Mutating a nanobody against acyl carrier protein

The surface this nanobody covers is a short, exposed strand rich in isoleucine, with acidic side chains near one end and a hydrophobic patch alongside, formed with the neighbouring helices. It belongs to an acyl carrier protein from Sphingomonadales.

Target sequence: MTDRQPIFDSVLSQIAPFNKKGVELTEATTFAGDLEWDSLTVMDFVAAIEDEFDIIITMNMQAEIETVGQLVDAVAKLKG

Starting nanobody: QVQLVESGGALVQPGGSLRLSCAASGFTVSGYVMRWYRQAPGKEREWVAAIAGPRARTTYEDSVKGRFTISRDDARNTVYLQMNSLKPEDTAVYYCAAEELPDLALLRGGEDPDHWGQGTQVTVSS

Predicted structure:
Amino acid sequence: MTDRQPIFDSVLSQIAPFNKKGVELTEATTFAGDLEWDSLTVMDFVAAIEDEFDIIITMNMQAEIETVGQLVDAVAKLKG
Amino acid sequence: QVQLVESGGALVQPGGSLRLSCAASGFTVSGYVMRWYRQAPGKEREWVAAIAGPRARTTYEDSVKGRFTISRDDARNTVYLQMNSLKPEDTAVYYCAAEELPDLALLRGGEDPDHWGQGTQVTVSS
């Protein structure tokens, strides 16, 4: 069973440099809506996540992941 | 039909450099996780490096980090492994391997890629 909490904590730490508005981060927080990220910011964030977890996230997968929780779930599934 | 053909293996002295090539046919390397593995005599095959995706993301096994560089030439459909500061413990048969890129993938993949090359011998000896 993969421990989801360390993944969640790491994702939050990777969001921090891009969270210029200081939005409260929960599992339901959306990247486009709540964080108001444009496509360049998403690209940079995805690269940071890929670096952190040594993974590749395709454009198809990026389109399916809207919230912090969805990203954490996807990474946890891959590692479990 | 899919083929992976490694080349560039040679005998080199410690501290030397070598560039391995992996020419691919039957698929496009940018759509795959491309990896190098190596197997020394009497040892299990071990993962060395990976490159994947449109951004050509790379990662390395700890013992080669800073000495080896994986790269990809999409126009030639070829993957390279530049090996610098070679040590006797780098002596092995080096294999190129390919795994079709799923929507979410670990770069440091498992031991069961979709395709393997036949290998190229690298010997580091004084």

All structures and outcomes here are computed rather than measured, so read every effect on binding as a prediction. Residues are numbered sequentially along each chain, without an antibody numbering scheme.

The nanobody lays its CDR3 loop along the target's strand, I55 to I57, while CDR2 sits by the acidic end. Each step mutates the best design so far, called the reference, and is compared with it.

1. What happens with D103F, which puts an aromatic ring in CDR3? The design ranks worse than the start. The binder's D103 hydrogen-bonds to target T58 through both backbone and side chain, and rests against target M61. With phenylalanine, no reliable binding pose emerges. A ring cannot accept hydrogen bonds as a carboxylate does, which may account for the loss.

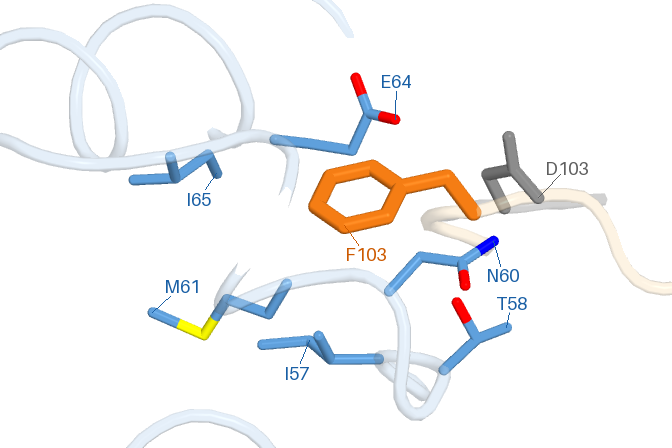
D103F is shown near target T58, N60 and M61, with the old side chain gray, the new one orange and target residues blue. Dashes in these pictures mark polar contacts in a single prediction; the discussion ignores those that don't recur across predictions.

2. How does R57Y/D103Y fare, with a tyrosine in both CDR2 and CDR3? It ranks worse. In the reference, the binder's R57 forms a salt bridge with target D51 and lies against target E50 and I56. The pair removes that positive charge along with the aspartate facing target T58, and the nanobody's placement becomes uncertain. Either mutation could be responsible.

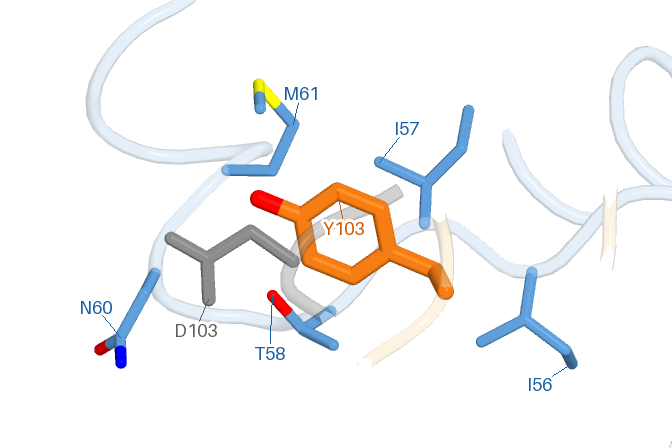
D103Y is shown beside target T58, N60 and M61, with the variant laid onto the earlier design's pose.

3. What about L104S, in the middle of CDR3? This ranks worse than the reference. The binder's L104 sits in the hydrophobic patch made by target I57, M61, A74 and L78, whereas the serine variant has no dependable pose. A small, polar side chain probably leaves much of that patch uncovered.

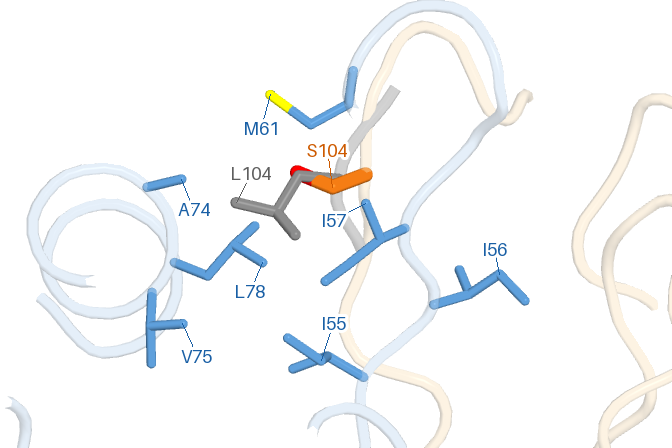
L104S is shown among target I57, M61, A74 and L78.

4. Where does R55G/D103P leave the design? It comes out worse. The binder's R55, in CDR2, has no steady target contact in this reference, while its D103 is bonded to target T58. Proline has neither a carboxylate nor a backbone NH, so it is the likelier reason the model cannot settle on a complex. Glycine may also loosen CDR2, however, and the step does not separate the two.

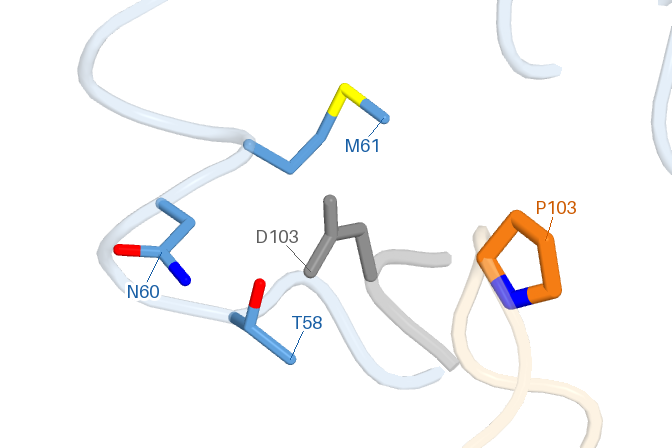
D103P is shown near target T58, N60 and M61, with the variant superimposed on the earlier pose.

5. What do we get from R55H/A105L? The pair ranks worse. The binder's R55 again has no lasting contact to lose, and its A105 makes a backbone hydrogen bond with target I56. Leucine could in principle keep that bond, but the variant cannot be placed with confidence. Its bulk may be awkward beside the strand, though the histidine cannot be ruled out.

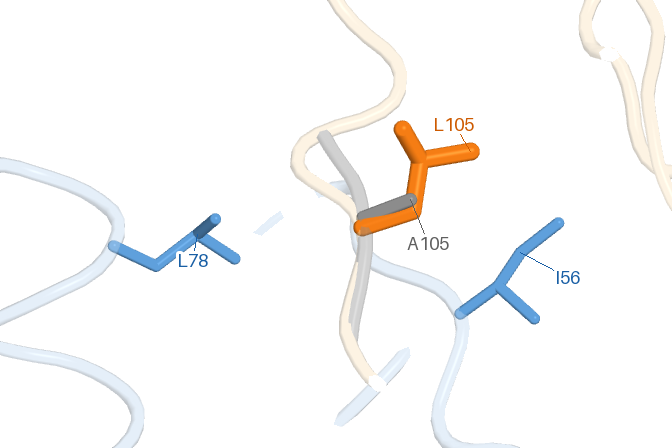
A105L is shown with target I56 and L78.

6. How does CDR3 respond to L106T? The ranking is worse. The binder's L106 leans on target L78, and with threonine there the complex is poorly defined. Threonine is shorter and branches next to the backbone, so it may give up that packing without gaining another interaction in return.

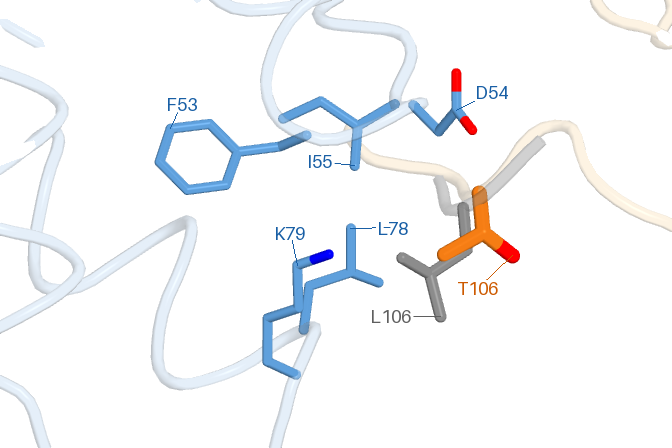
L106T is shown near target I55, L78 and K79.

7. And what of A105W on its own? Tryptophan ranks worse than alanine. The backbone bond to target I56 holds the binder's A105 close to the strand, and the mutant yields no trustworthy pose. A plausible reading is that so large a ring is hard to accommodate while the backbones stay paired.

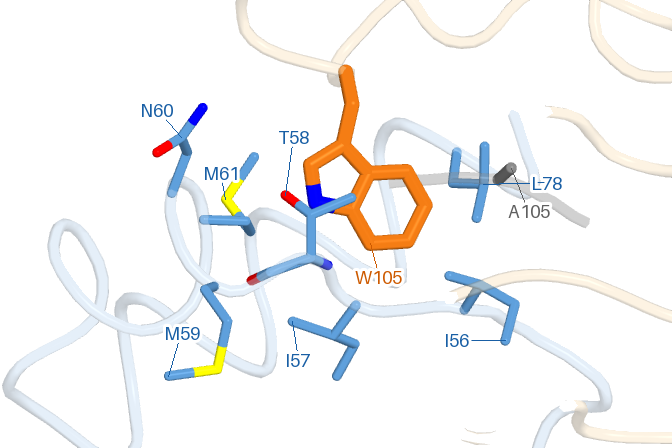
A105W is shown by target I56, I57 and T58, with the variant laid onto the earlier pose.

8. What does D103T do, exchanging one small polar residue for another? It ranks worse. The binder's aspartate hydrogen-bonds to target T58 and touches target M61, but the threonine variant's contacts cannot be assigned reliably. Polarity alone seems insufficient here, and the shape or charge of the carboxylate may matter.

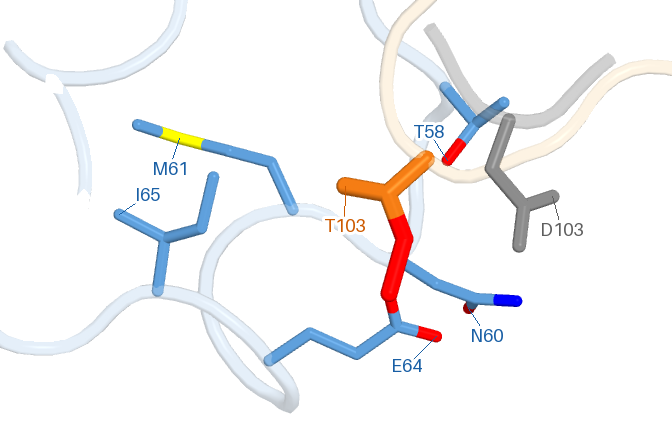
D103T is shown beside target T58, N60 and M61.

9. What follows from R57K, which swaps one basic residue for another in CDR2? The design ranks better and becomes the reference. Like arginine, the binder's K57 forms a salt bridge with target D51 and lies against target E50 and I56, and it now touches target D54 too. The slimmer side chain may fit this acidic corner more easily than arginine's broad guanidinium group.

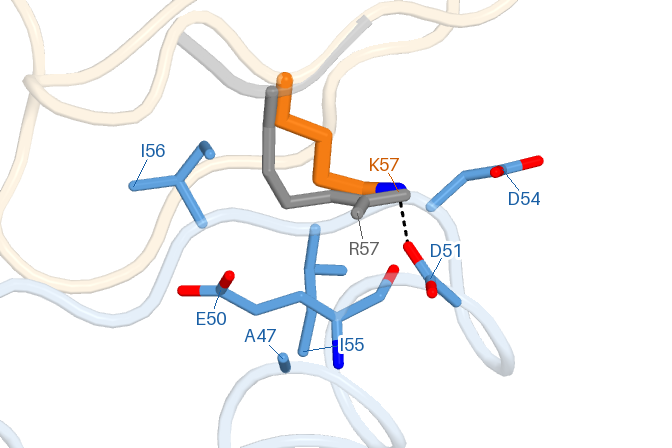
R57K is shown with target E50, D51, D54 and I56.

10. With K57 carried forward, how does D103L compare? It ranks far worse. Leucine branches much as aspartate does, but its side chain cannot hydrogen-bond to target T58, and no convincing pose is found. Whatever hydrophobic contact it might offer target M61 apparently does not replace the polar interaction.

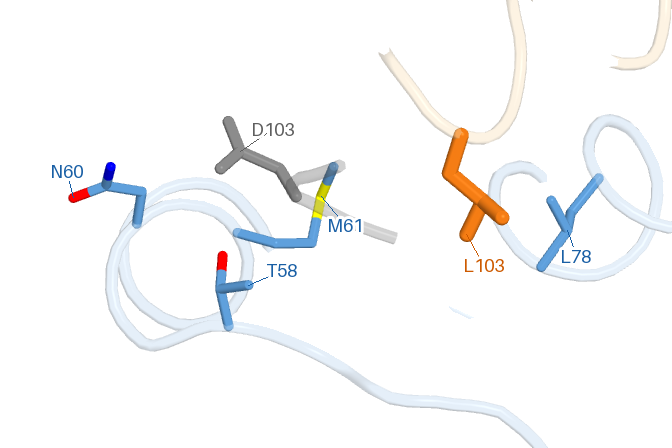
D103L is shown near target T58, N60 and M61, with the variant overlaid on the earlier pose.

11. What is the effect of L107Q, further along CDR3? The result is far worse than the reference. The binder's L107 pairs its backbone with target D54 and nestles against target D54, I55 and I56. With glutamine, the nanobody's position is uncertain. Burying an amide costs more than burying a hydrocarbon, so the leucine's packing probably helps hold this end of the loop on the strand.

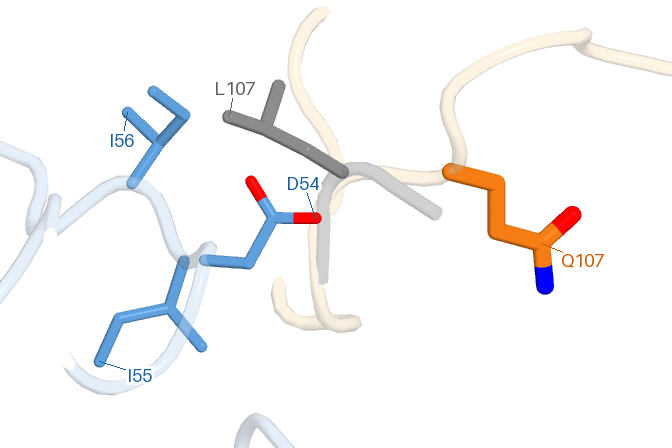
L107Q is shown against target D54, I55 and I56.

12. How does L106D fare, putting an acid in place of a leucine? It ranks better, and the reference now carries R57K/L106D. The binder's D106 keeps the contact with target L78 and adds a salt bridge to the adjacent target K79. That charge pair is the likely source of the gain, and it would explain why neutral threonine does not help in step 6. A position that touches a hydrophobic residue can still have a charged partner within reach.

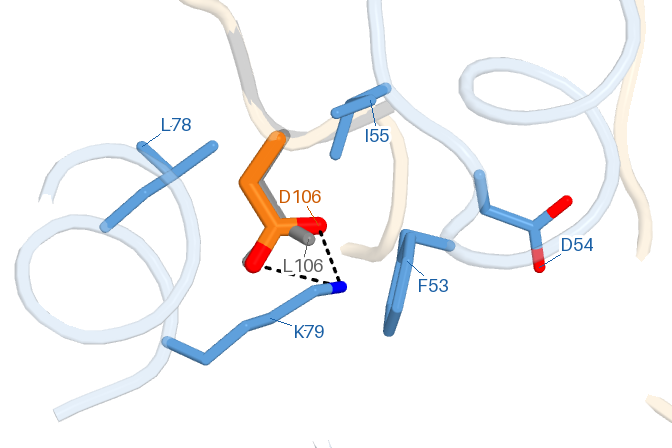
L106D is shown near target I55, L78 and K79.

13. What does A105V change? The ranking stays about the same, and the reference keeps alanine. The binder's V105 preserves the backbone hydrogen bond with target I56 and adds some packing against that residue. There is evidently room for a modestly larger side chain, but an extra contact need not bring a predicted gain in binding.

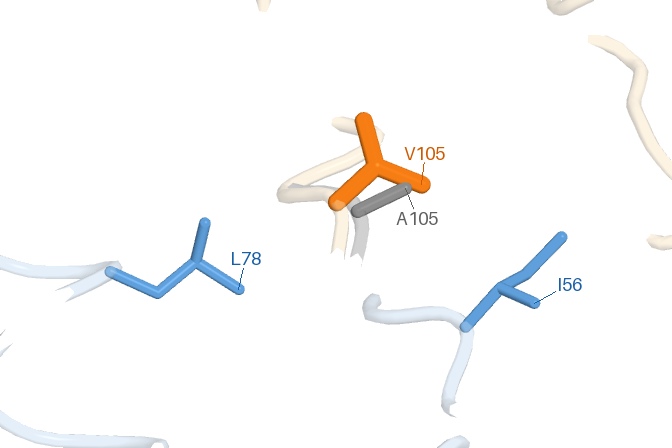
A105V is shown beside target I56 and L78.

14. What happens when CDR3 takes L101N/R108I? This pair ranks far worse. In the reference, the binder's L101 rests on target I56, and its R108 lies against target D54 and forms a salt bridge with it. The variant has no well-defined pose. Each mutation removes a chemical match, one hydrophobic and one electrostatic, and we cannot tell which matters more.

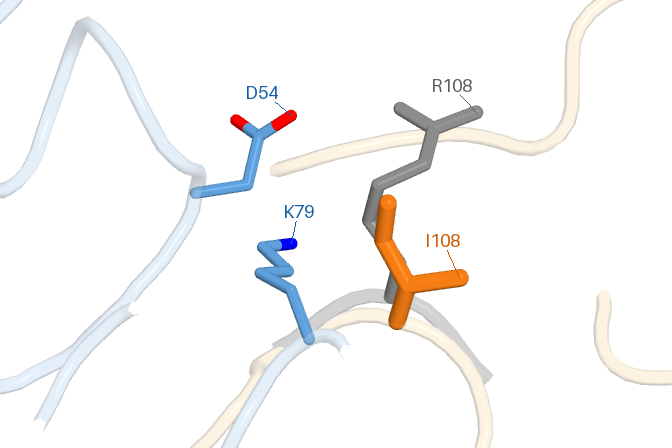
R108I is shown with target D54 and K79.

15. How about L104V/A105M, which keeps both positions hydrophobic? It ranks far worse. The binder's L104 reaches into the patch around target M61, A74 and L78, and its A105 pairs with target I56, but the mutant's arrangement is unresolved. Valine may be too short for the patch, methionine may be too long beside the strand, or both may contribute.

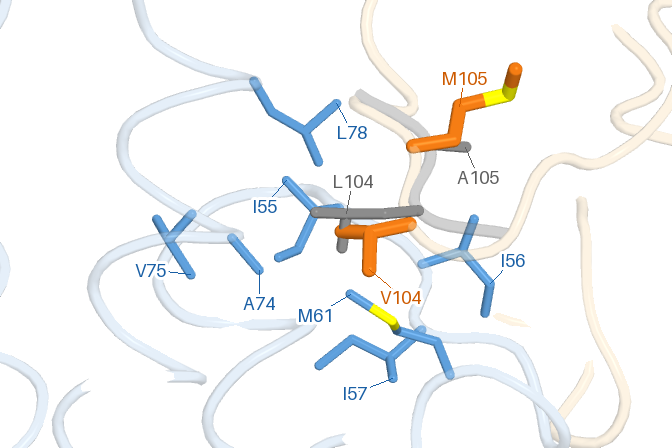
L104V/A105M is shown among target I56, I57, M61, A74 and L78.

16. Where do the neighbouring aromatics of A105F/D106W place the design? They leave it ranked far worse. Tryptophan cannot make the salt bridge that the binder's D106 forms with target K79, and phenylalanine adds bulk where the binder's backbone meets target I56. No reliable complex emerges. Steps 7 and 12 give grounds to suspect both mutations, without dividing the cost between them.

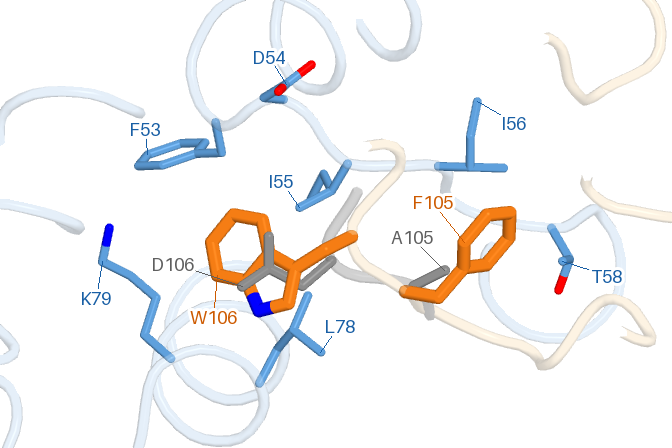
A105F/D106W is shown near target I56, L78 and K79.

17. What comes of T59R/D103T, with one mutation in CDR2 and one in CDR3? The ranking is far worse. The binder's T59 touches and hydrogen-bonds to target D54, and its D103 bonds to target T58. Arginine might seem a good partner for an aspartate, yet the variant cannot be confidently positioned. Since D103T alone already ranks worse in step 8, against an earlier reference, this says little about T59R itself.

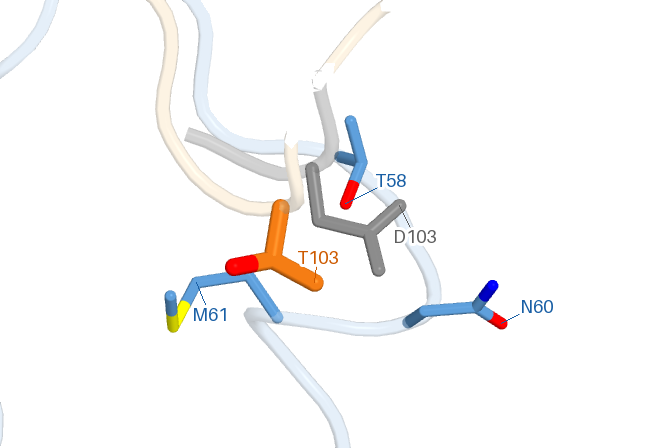
D103T is shown with target T58, N60 and M61.

18. What does R55N/K57N do, replacing two basic CDR2 residues with asparagine? It ranks better and becomes the new reference. Going into this step, the binder's R55 has a salt bridge with target E50, which it lacks in the starting design, and its K57 bridges to target D51 while touching target E50, D54 and I56. Afterwards the binder's N55 has no steady contact, and its N57 touches only target I56. The contacts do not explain the gain, and neither mutation can be credited alone, but these salt bridges appear dispensable.

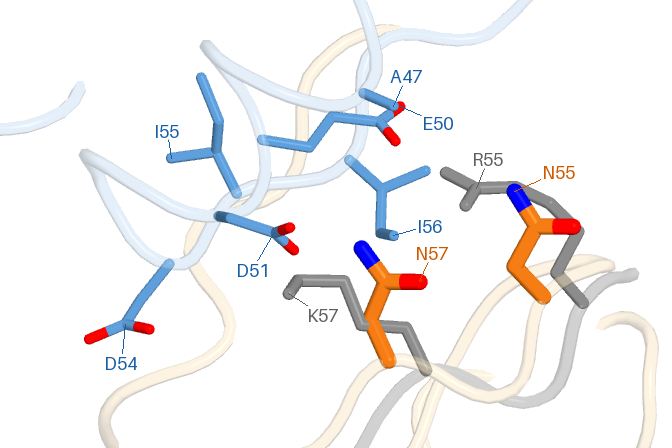
R55N/K57N is shown with target E50, D51, D54 and I56.

19. How does L104R compare with this reference? It ranks far worse. The binder's leucine sits among target I57, M61, A74 and L78, and with arginine the model finds no credible pose. Although the target is acidic overall, this patch is nonpolar, and burying a charge there is probably costly. As with serine in step 3, the result points to a need for hydrophobic packing.

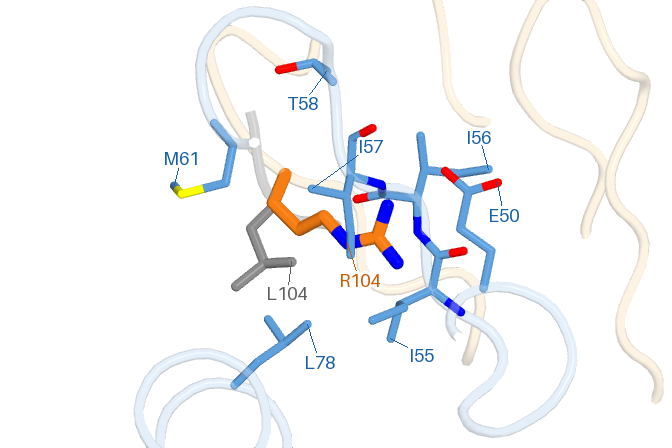
L104R is shown near target I57, M61 and L78, with the variant laid onto the earlier pose.

The best design overall is the one from step 18, which carries R55N/R57N/L106D relative to the start. It ranks far better than the starting nanobody, and its interface is predicted with confidence.

Final nanobody: QVQLVESGGALVQPGGSLRLSCAASGFTVSGYVMRWYRQAPGKEREWVAAIAGPNANTTYEDSVKGRFTISRDDARNTVYLQMNSLKPEDTAVYYCAAEELPDLADLRGGEDPDHWGQGTQVTVSS

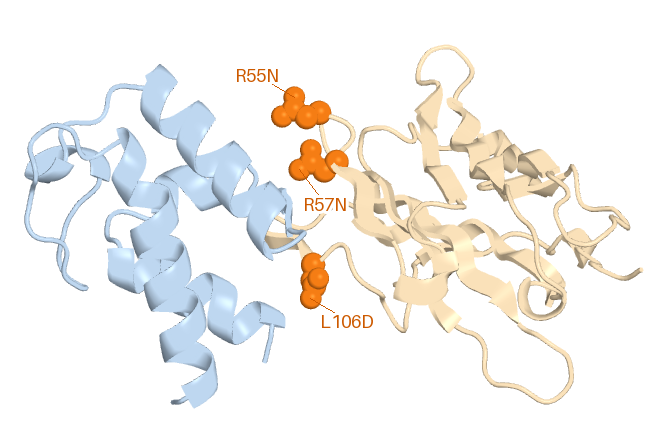
The whole final complex is shown with the target pale blue, the binder pale orange and the side chains of R55N/R57N/L106D as orange spheres.

So what does this target want from a binder? The predictions favor a CDR3 that pairs backbone to backbone with the exposed strand and its flanks, joining binder positions 103, 105 and 107 to target T58, I56 and D54, respectively. Along that stretch of the binder, they favor aspartate at 103 for hydrogen bonding to target T58, leucine at 104 for the hydrophobic patch, and a small residue, alanine or valine, at 105. Aspartate suits 106, where it reaches target K79, and leucine suits 107, where it covers the strand.

Around this core, the best design keeps its L101 on target I56 and its T59 and R108 on target D54, although none of these is tested alone. In CDR2, the predictions prefer asparagines at 55 and 57, taken together, to the basic residues they replace, despite the acidic surface nearby.

They disfavor replacing the binder's D103, even with threonine, putting polar or charged side chains at 104, glutamine at 107 or threonine at 106, and crowding 105 with a large residue.